Side-chain substitutions in an antibody Fv modelled against a glycosyl hydrolase-related protein

The site on this glycosyl hydrolase-related protein from Actinomycetes poses a problem of mixed chemistry. Its strands and adjoining loops place small nonpolar side chains among arginines and acidic residues, so a binder must cover hydrophobic surface while leaving the charges paired or solvated. All structures and effects on binding described here come from computed models of the complex and assessment of their interfaces, not from measurement.

Target sequence: MAGGYAMNLPLLTVKGGAAAVPDPLVTTDGDAAVIEAIKLADDRSGDVIVRLYESLGGQAATVVRPAFPIASVVETDLLERPIAEVAHDGGGVPLRLRAFQIRTLRIRPCPGLRR

Starting Fv: VH: EVQLVESGGGLVQPGGSLRLSCAASGFTFSHSDMNWVRQAPGKGLEWVGEIESETYGSTTHYAESVKGRFTISRDDSKNSLYLQMNSLKTEDTAVYYCARLDFVTSKDLDGEPTEDPWGQGTTVTVSS VL: DIVMTQTPLSLSVTPGQPASISCKSSQSLRLTEKFTLLNWVLQKPGQSPQRLIYEASKRDSGVPDRFSGSGSGTDFTLKISRVEAEDVGVYYCMQTLDDPTFGQGTKLEIK

Predicted complex (target, then binder):
Amino acid sequence: MAGGYAMNLPLLTVKGGAAAVPDPLVTTDGDAAVIEAIKLADDRSGDVIVRLYESLGGQAATVVRPAFPIASVVETDLLERPIAEVAHDGGGVPLRLRAFQIRTLRIRPCPGLRR
Amino acid sequence: EVQLVESGGGLVQPGGSLRLSCAASGFTFSHSDMNWVRQAPGKGLEWVGEIESETYGSTTHYAESVKGRFTISRDDSKNSLYLQMNSLKTEDTAVYYCARLDFVTSKDLDGEPTEDPWGQGTTVTVSS
Amino acid sequence: DIVMTQTPLSLSVTPGQPASISCKSSQSLRLTEKFTLLNWVLQKPGQSPQRLIYEASKRDSGVPDRFSGSGSGTDFTLKISRVEAEDVGVYYCMQTLDDPTFGQGTKLEIK
Repeated sequence: MAGGYAMNLPLLTVKGGAAAVPDPLVTTDGDAAVIEAIKLADDRSGDVIVRLYESLGGQAATVVRPAFPIASVVETDLLERPIAEVAHDGGGVPLRLRAFQIRTLRIRPCPGLRR
Repeated sequence: EVQLVESGGGLVQPGGSLRLSCAASGFTFSHSDMNWVRQAPGKGLEWVGEIESETYGSTTHYAESVKGRFTISRDDSKNSLYLQMNSLKTEDTAVYYCARLDFVTSKDLDGEPTEDPWGQGTTVTVSS
Repeated sequence: DIVMTQTPLSLSVTPGQPASISCKSSQSLRLTEKFTLLNWVLQKPGQSPQRLIYEASKRDSGVPDRFSGSGSGTDFTLKISRVEAEDVGVYYCMQTLDDPTFGQGTKLEIK
């Protein structure tokens, strides 16, 4: 599915004795919205591209939750070209999906992490 | 200035057809989901349907009361929204508004909420 | 569909006095702590509807601070601290969590 897009994000690893499940980089609320792919933007800006779809055959509202604070969100086409700004609250991106709809988001992390 | 202007209302007999138009200006129409809402005489507001922005494939959704009879379309090159109404019934008599009814309200560069504009409405009367 | 129920359906208020309108939804409109998808809309006599409150409690641009919205999950209130003559009209709650639906409307009149 990542055909014309940039490389996949790095794998997370679990260290040490206690069985710790790594926190996912991006999650969604509820069961209807499924994250299909996560990758870094092709332009090497540090932006994160998230593709998700509605999986249950109905309309659903969800919140996309990156593990990092959000500076901005735009919706893009499959070639990462911007379409529209998307509202967010700094930690989550509310979306409404139609049955089996595919959505692609470009999420810019807050810039204070440049070290 | 954000504006929505409806037109095309009139008197139609039951079983007839009518096409409404909505001209948009002052915002990026192609990025906006657009809605039709109606108001029967002396009654409250009733959502009729939505067409999503072209960026989401211009997918349509309808209230059950109009499914199969009404069709929403858009022409982004003309900043125009349309409502084709077929098989009209007397209960379709209403003022019809086009509107933006965003899922979540966005903020502009000044931190102010973006508008959810409504047009002035166009009247459809279905009677024999 | 999410059913929106308003009470009262009609109010007569002496100018300068408070008014309060209740709206209940058939399911929670809360998506996050910050996103509750309930709007209040006013239709003044002879005019088209206009948004007053979004996200349950946030005033739209240009809306006087005598209007305030509050509420959680399924129960919402619009308050007008001091009713003025230009506040007459029909007030609707409206949700956008799913396909939009409106309450029945509350007609506000001046005594």

Numbering is sequential along each chain, and binder residues are marked VH or VL. Each variant is made from, and compared with, the best design so far, termed the incumbent.

1. VL D99G removes a CDR-L3 carboxylate that forms a salt bridge with target Arg98. The substitution is predicted to weaken binding and is not kept. Glycine only grazes target Arg96, and the backbone hydrogen bonds from VL Thr96 and VL Asp98 to that arginine disappear. Beyond losing a charge pair, the loop may become too flexible to position its backbone.

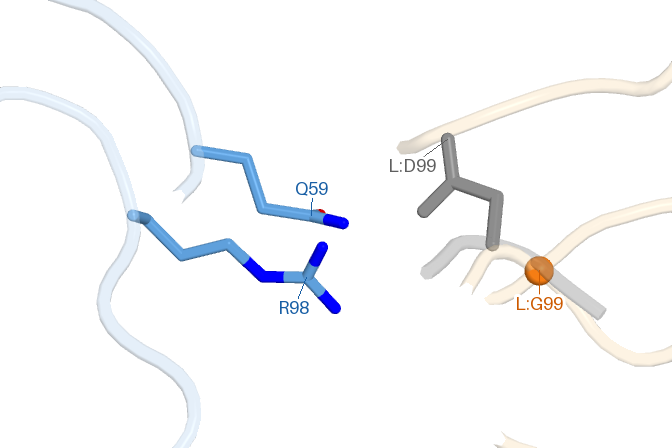
VL D99G near target Gln59 and Arg98, with the old side chain in gray, the new residue in orange and target residues in blue. Here and below, any dashes link polar atoms that lie close in one sampled model; the description keeps to bonds found in a majority of the models.

2. VL F35N puts a small amide in place of a CDR-L1 ring that rests against target His88, Asp89 and Pro94. The variant ranks far worse and is discarded. No reliable bound arrangement emerges, plausibly because asparagine cannot supply the broad nonpolar face of phenylalanine.

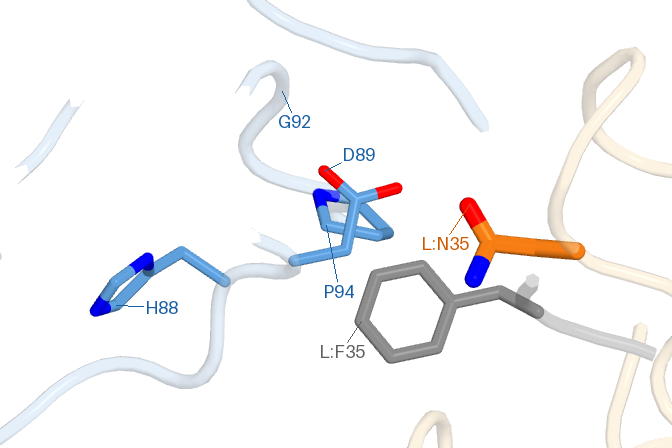
VL F35N with target His88, Asp89, Gly92 and Pro94.

3. VH F103W enlarges a CDR-H3 aromatic that covers target Ala61, Pro94, Leu95 and Arg96. The calculation disfavors it, and the starting design remains the incumbent. Tryptophan reaches the same residues, but VL Leu31 loses target Val63 and Pro94, and VL Thr96 loses its backbone hydrogen bond to target Arg96. The larger ring may displace the neighboring VL loops.

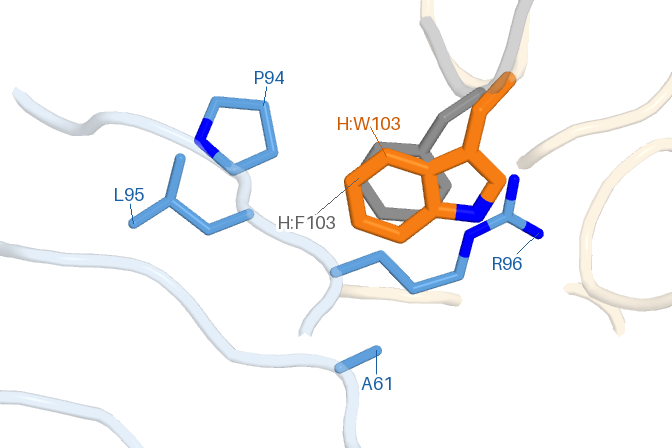
VH F103W with target Ala61, Pro94, Leu95 and Arg96.

4. VL D98S alters a CDR-L3 aspartate that hydrogen-bonds to target Gln59 and, through its backbone, to target Arg96. The change is predicted to strengthen binding and is carried forward. Serine keeps the backbone bond, VL Asp99 takes over the bond to target Gln59, and VL Leu97 meets target Ala61, although VH Glu52 loses its salt bridge to target Arg98. Removing one of two adjacent negative charges may let the loop settle more comfortably.

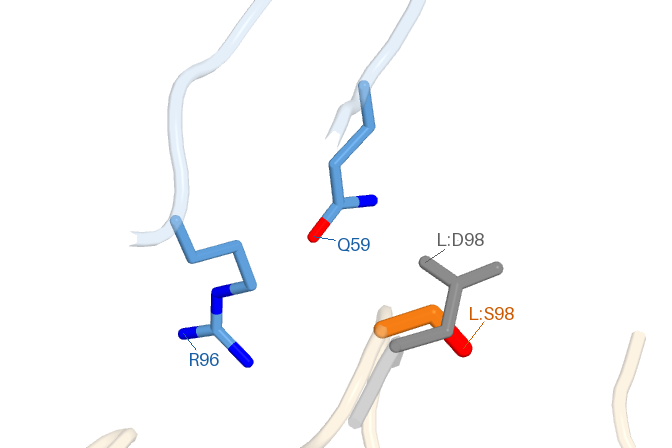
VL D98S with target Gln59 and Arg96.

5. VH F103T and VH S106D are introduced together in CDR-H3. The phenylalanine lies against target Ala61, Pro94, Leu95 and Arg96, whereas the serine only brushes target Glu85 and Ala87. The pair is computed to be strongly unfavorable and is dropped. The complex cannot be modelled with confidence. Lost aromatic packing and repulsion from target Glu85 are both possible causes.

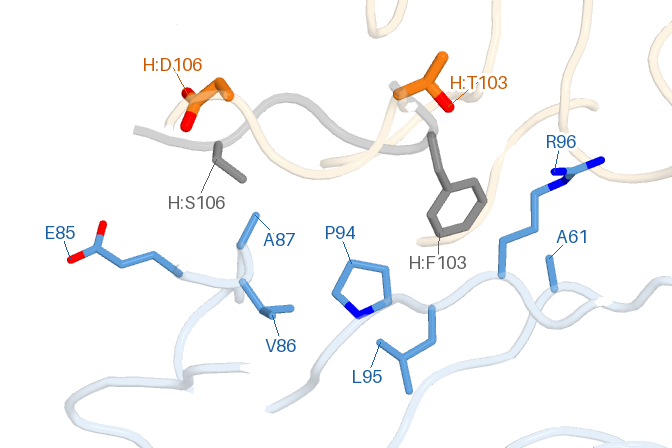
VH F103T and VH S106D with target Ala61, Glu85 to Ala87, and Pro94 to Arg96.

6. VL L31F is combined with VL D60A. The CDR-L1 leucine contacts target Ala61, Thr62 and Val63, while the CDR-L2 aspartate has no persistent target partner. This variant ranks far below the incumbent, and its placement on the target is uncertain. Crowding by the rigid ring is a reasonable explanation, but an indirect effect of removing the aspartate cannot be excluded.

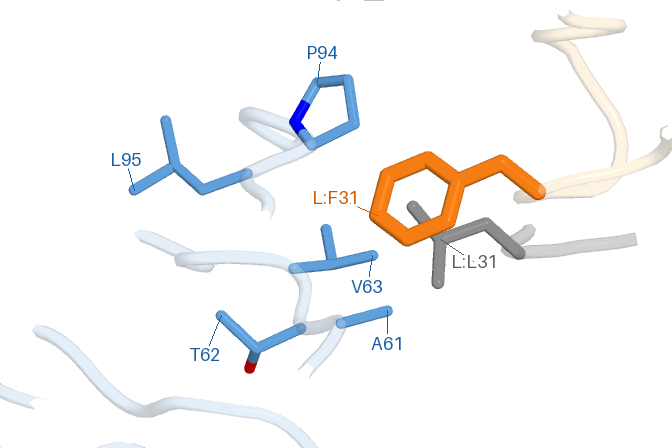
VL L31F with target Ala61, Thr62, Val63, Pro94 and Leu95.

7. VH Y56F deletes the hydroxyl of a CDR-H2 tyrosine that hydrogen-bonds to target Glu75 and Arg103 and lies against both, as well as target Gln101. The substitution is predicted to be roughly neutral and is not adopted. Phenylalanine still contacts target Glu75 and Arg103 without the hydrogen bonds, suggesting that those bonds do little more than repay the cost of displacing water.

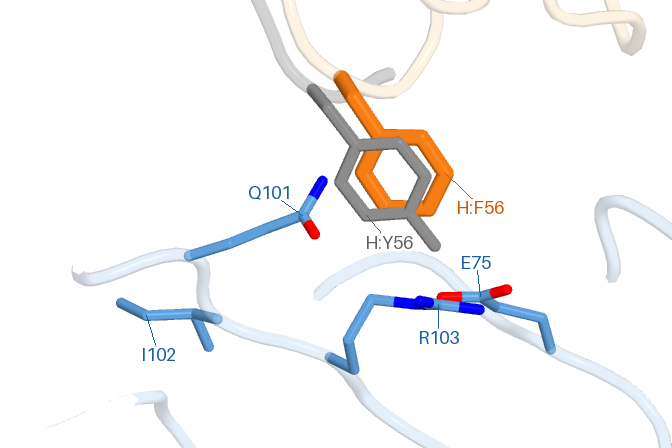
VH Y56F with target Glu75, Gln101, Ile102 and Arg103.

8. VL K34I and VL D99T each remove a charge. The CDR-L1 lysine rests on target Asp89, and the aspartate bonds to target Gln59 and Arg98. Together they are strongly disfavored by the calculation, so the incumbent stands. No dependable binding mode is found. Loss of the salt bridge would fit variant 1, though the lysine's charge beside an acidic residue may also matter.

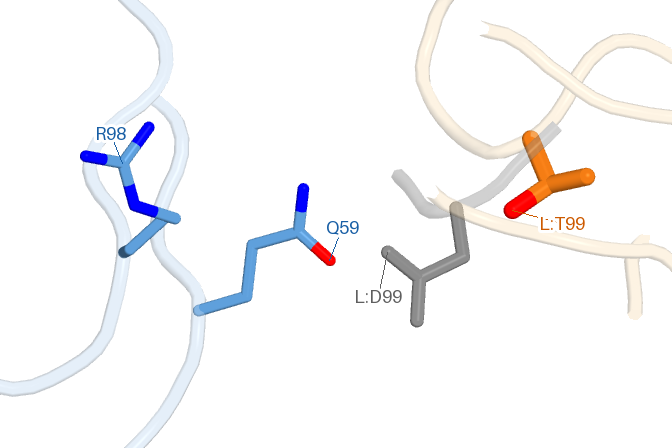
VL D99T with target Gln59 and Arg98.

9. VH T105Q lengthens a CDR-H3 residue in marginal contact with target Ala87. The variant ranks better and becomes the incumbent. Glutamine remains equally peripheral, but VH Leu109 now lies against target Pro82, Ile83 and Ala84, while VH Val104 leaves target Pro94. The benefit appears indirect, perhaps because removing a β-branched side chain lets the loop change shape.

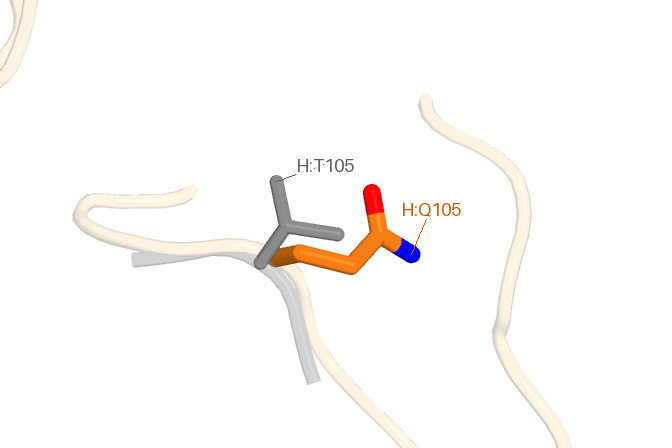
VH T105Q, with no target residue close enough to be drawn.

10. VH K107V replaces a CDR-H3 lysine that skims target Ala84 and Glu85. Predicted binding is essentially unchanged, and lysine stays. Valine contacts target Glu85 and VH Val104 regains target Pro94, but VH Leu109 parts from target Pro82 and Ile83. These gains and losses may cancel.

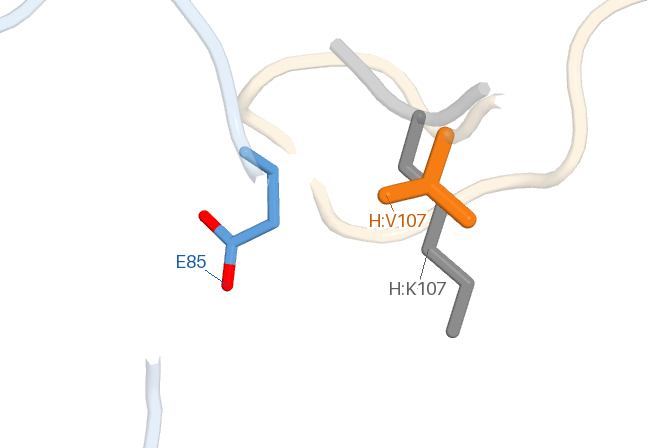
VH K107V with target Glu85.

11. VH F103D places a carboxylate where the ring covers target Ala61, Pro94, Leu95 and Arg96. It is predicted to be highly deleterious and is rejected. The model offers no trustworthy orientation for the Fv. Despite the nearby arginine, aspartate probably fits this largely nonpolar patch poorly, since it covers less surface and is costly to bury.

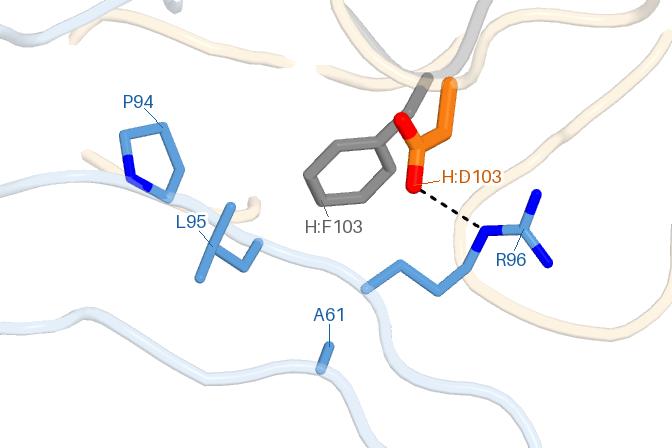
VH F103D with target Ala61, Pro94, Leu95 and Arg96.

12. VH L109T shortens the CDR-H3 leucine that sits on target Pro82, Ile83 and Ala84. The variant ranks about level with the incumbent, which is retained. Threonine makes no lasting contact, and VH His31 loses its packing against target Ile83, while VH Val104 regains target Pro94. The leucine's contacts thus seem replaceable and may not explain the gain in variant 9.

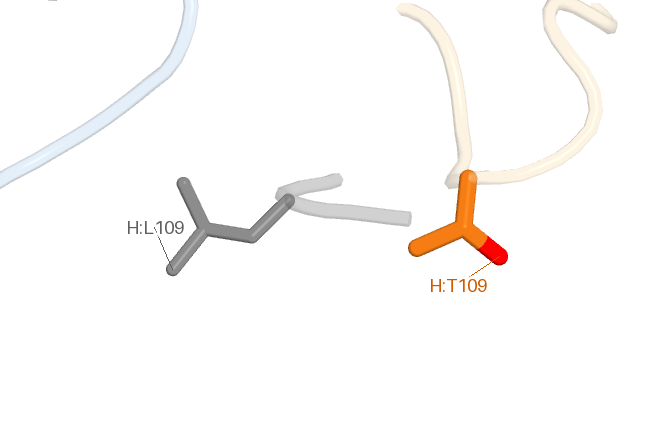
VH L109T, with the old binder laid onto the new pose and no target residue close enough to be drawn.

13. VH V104T accompanies VL T96L. The CDR-H3 valine touches target Ala87, and the CDR-L3 threonine bonds through its backbone to target Arg96. The combination is computed to be favorable, and both substitutions are carried forward. VH Thr104 only grazes target Ala87 and Pro94, and VL Leu96 preserves the backbone bond. VH Lys107 gains packing against target Glu85, VH Tyr56 shifts its packing from target Glu75 to Gln101, and VH Phe103 loses target Ala61. These contacts do not clearly explain the gain, and neither substitution can be credited alone.

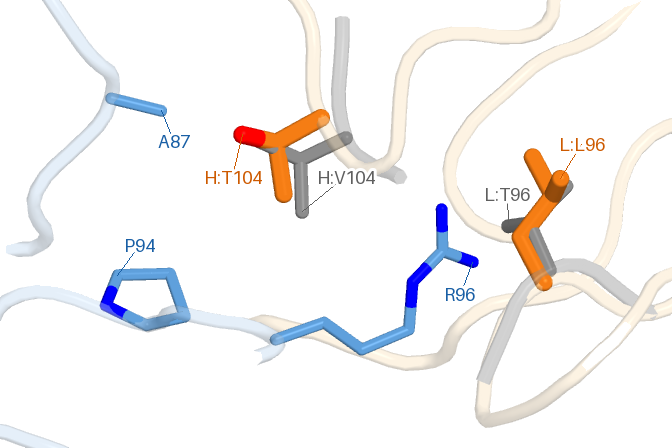
VH V104T and VL T96L with target Ala87, Pro94 and Arg96.

14. VL L31I moves the branch point of a side chain now contacting target Ala61, Val63 and Pro94. The calculation shows no clear preference, so leucine remains. Isoleucine touches the same residues, and VL Thr32 gains a hydrogen bond to target Asp89. The patch apparently accepts either aliphatic shape.

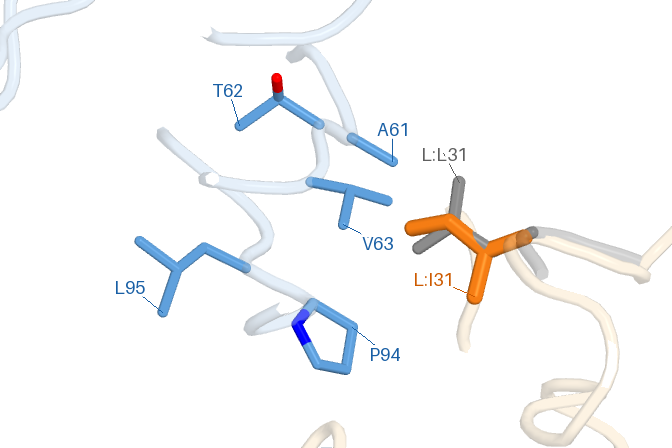
VL L31I with target Ala61, Thr62, Val63, Pro94 and Leu95.

15. VL D99S replaces the aspartate that hydrogen-bonds to target Gln59 and pairs with target Arg98. It is predicted to weaken binding greatly and is not kept. Serine bonds to target Gln59 through its backbone, but the salt bridge is gone. Taken with the glycine and threonine variants, this suggests that the negative charge itself matters here.

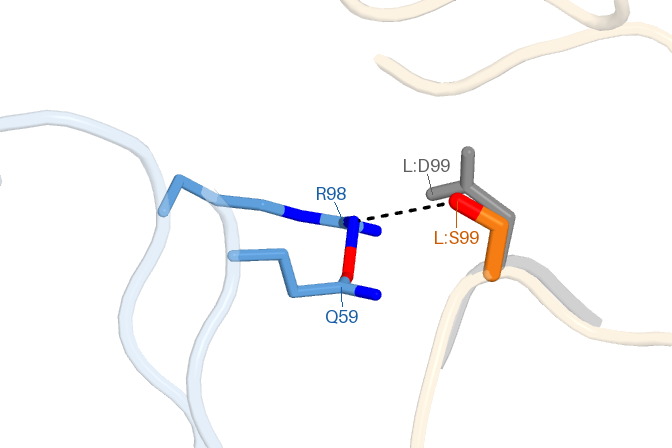
VL D99S with target Gln59 and Arg98.

16. VH K107R conserves the charge of a lysine that now lies against target Glu85 and shares a backbone-to-backbone hydrogen bond with it. The variant ranks worse and is set aside. Arginine keeps both interactions, and polar contacts appear elsewhere, including a salt bridge from VH Glu50 to target Arg96. However, VH Leu109 loses target Ala84 and VL Leu31 loses target Val63. The lost packing may outweigh the gains, but the contacts leave the cause unclear.

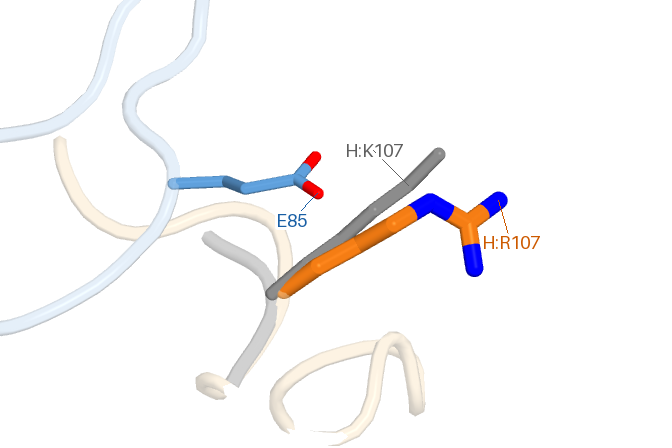
VH K107R with target Glu85.

17. VH L101Y is paired with VL F35K. The CDR-H3 leucine scarcely reaches target Arg96, whereas the phenylalanine spans target Ala87, His88, Asp89 and Pro94. The calculation strongly disfavors the pair, and neither is retained. No well-defined complex results. Loss of the VL ring is a likely cause, given variant 2, although the bulkier tyrosine could contribute.

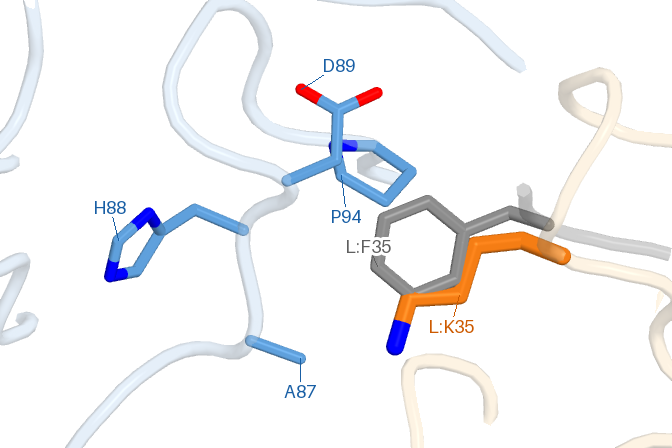
VL F35K with target Ala87, His88, Asp89 and Pro94.

The best design overall is variant 13, which carries VH V104T, VH T105Q, VL T96L and VL D98S. It ranks far better than the starting Fv, and its interface is predicted with confidence.

Final Fv: VH: EVQLVESGGGLVQPGGSLRLSCAASGFTFSHSDMNWVRQAPGKGLEWVGEIESETYGSTTHYAESVKGRFTISRDDSKNSLYLQMNSLKTEDTAVYYCARLDFTQSKDLDGEPTEDPWGQGTTVTVSS VL: DIVMTQTPLSLSVTPGQPASISCKSSQSLRLTEKFTLLNWVLQKPGQSPQRLIYEASKRDSGVPDRFSGSGSGTDFTLKISRVEAEDVGVYYCMQLLSDPTFGQGTKLEIK

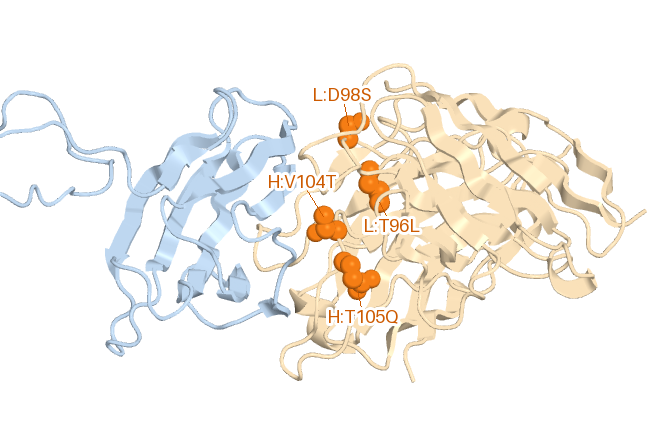
The whole final complex, with the target in pale blue, the binder in pale orange and side chains that differ from the start as orange spheres.

For this target, the predictions favor closely fitted nonpolar side chains around target Pro94: phenylalanine at VH 103 and VL 35, and leucine or isoleucine at VL 31. They also favor aspartate at VL 99, which joins VH Glu50 in pairing with target Arg98, and a CDR-L3 backbone that hydrogen-bonds to target Arg96. Serine at VL 98, glutamine at VH 105, and VH Thr104 together with VL Leu96 are preferred, possibly for their effects on loop shape. There is more latitude at VH 56 (tyrosine or phenylalanine), VH 107 (lysine or valine) and VH 109 (leucine or threonine). The predictions argue against arginine at VH 107, tryptophan at VH 103, polar or charged replacements for either central phenylalanine, and removal of the negative charge at VL 99.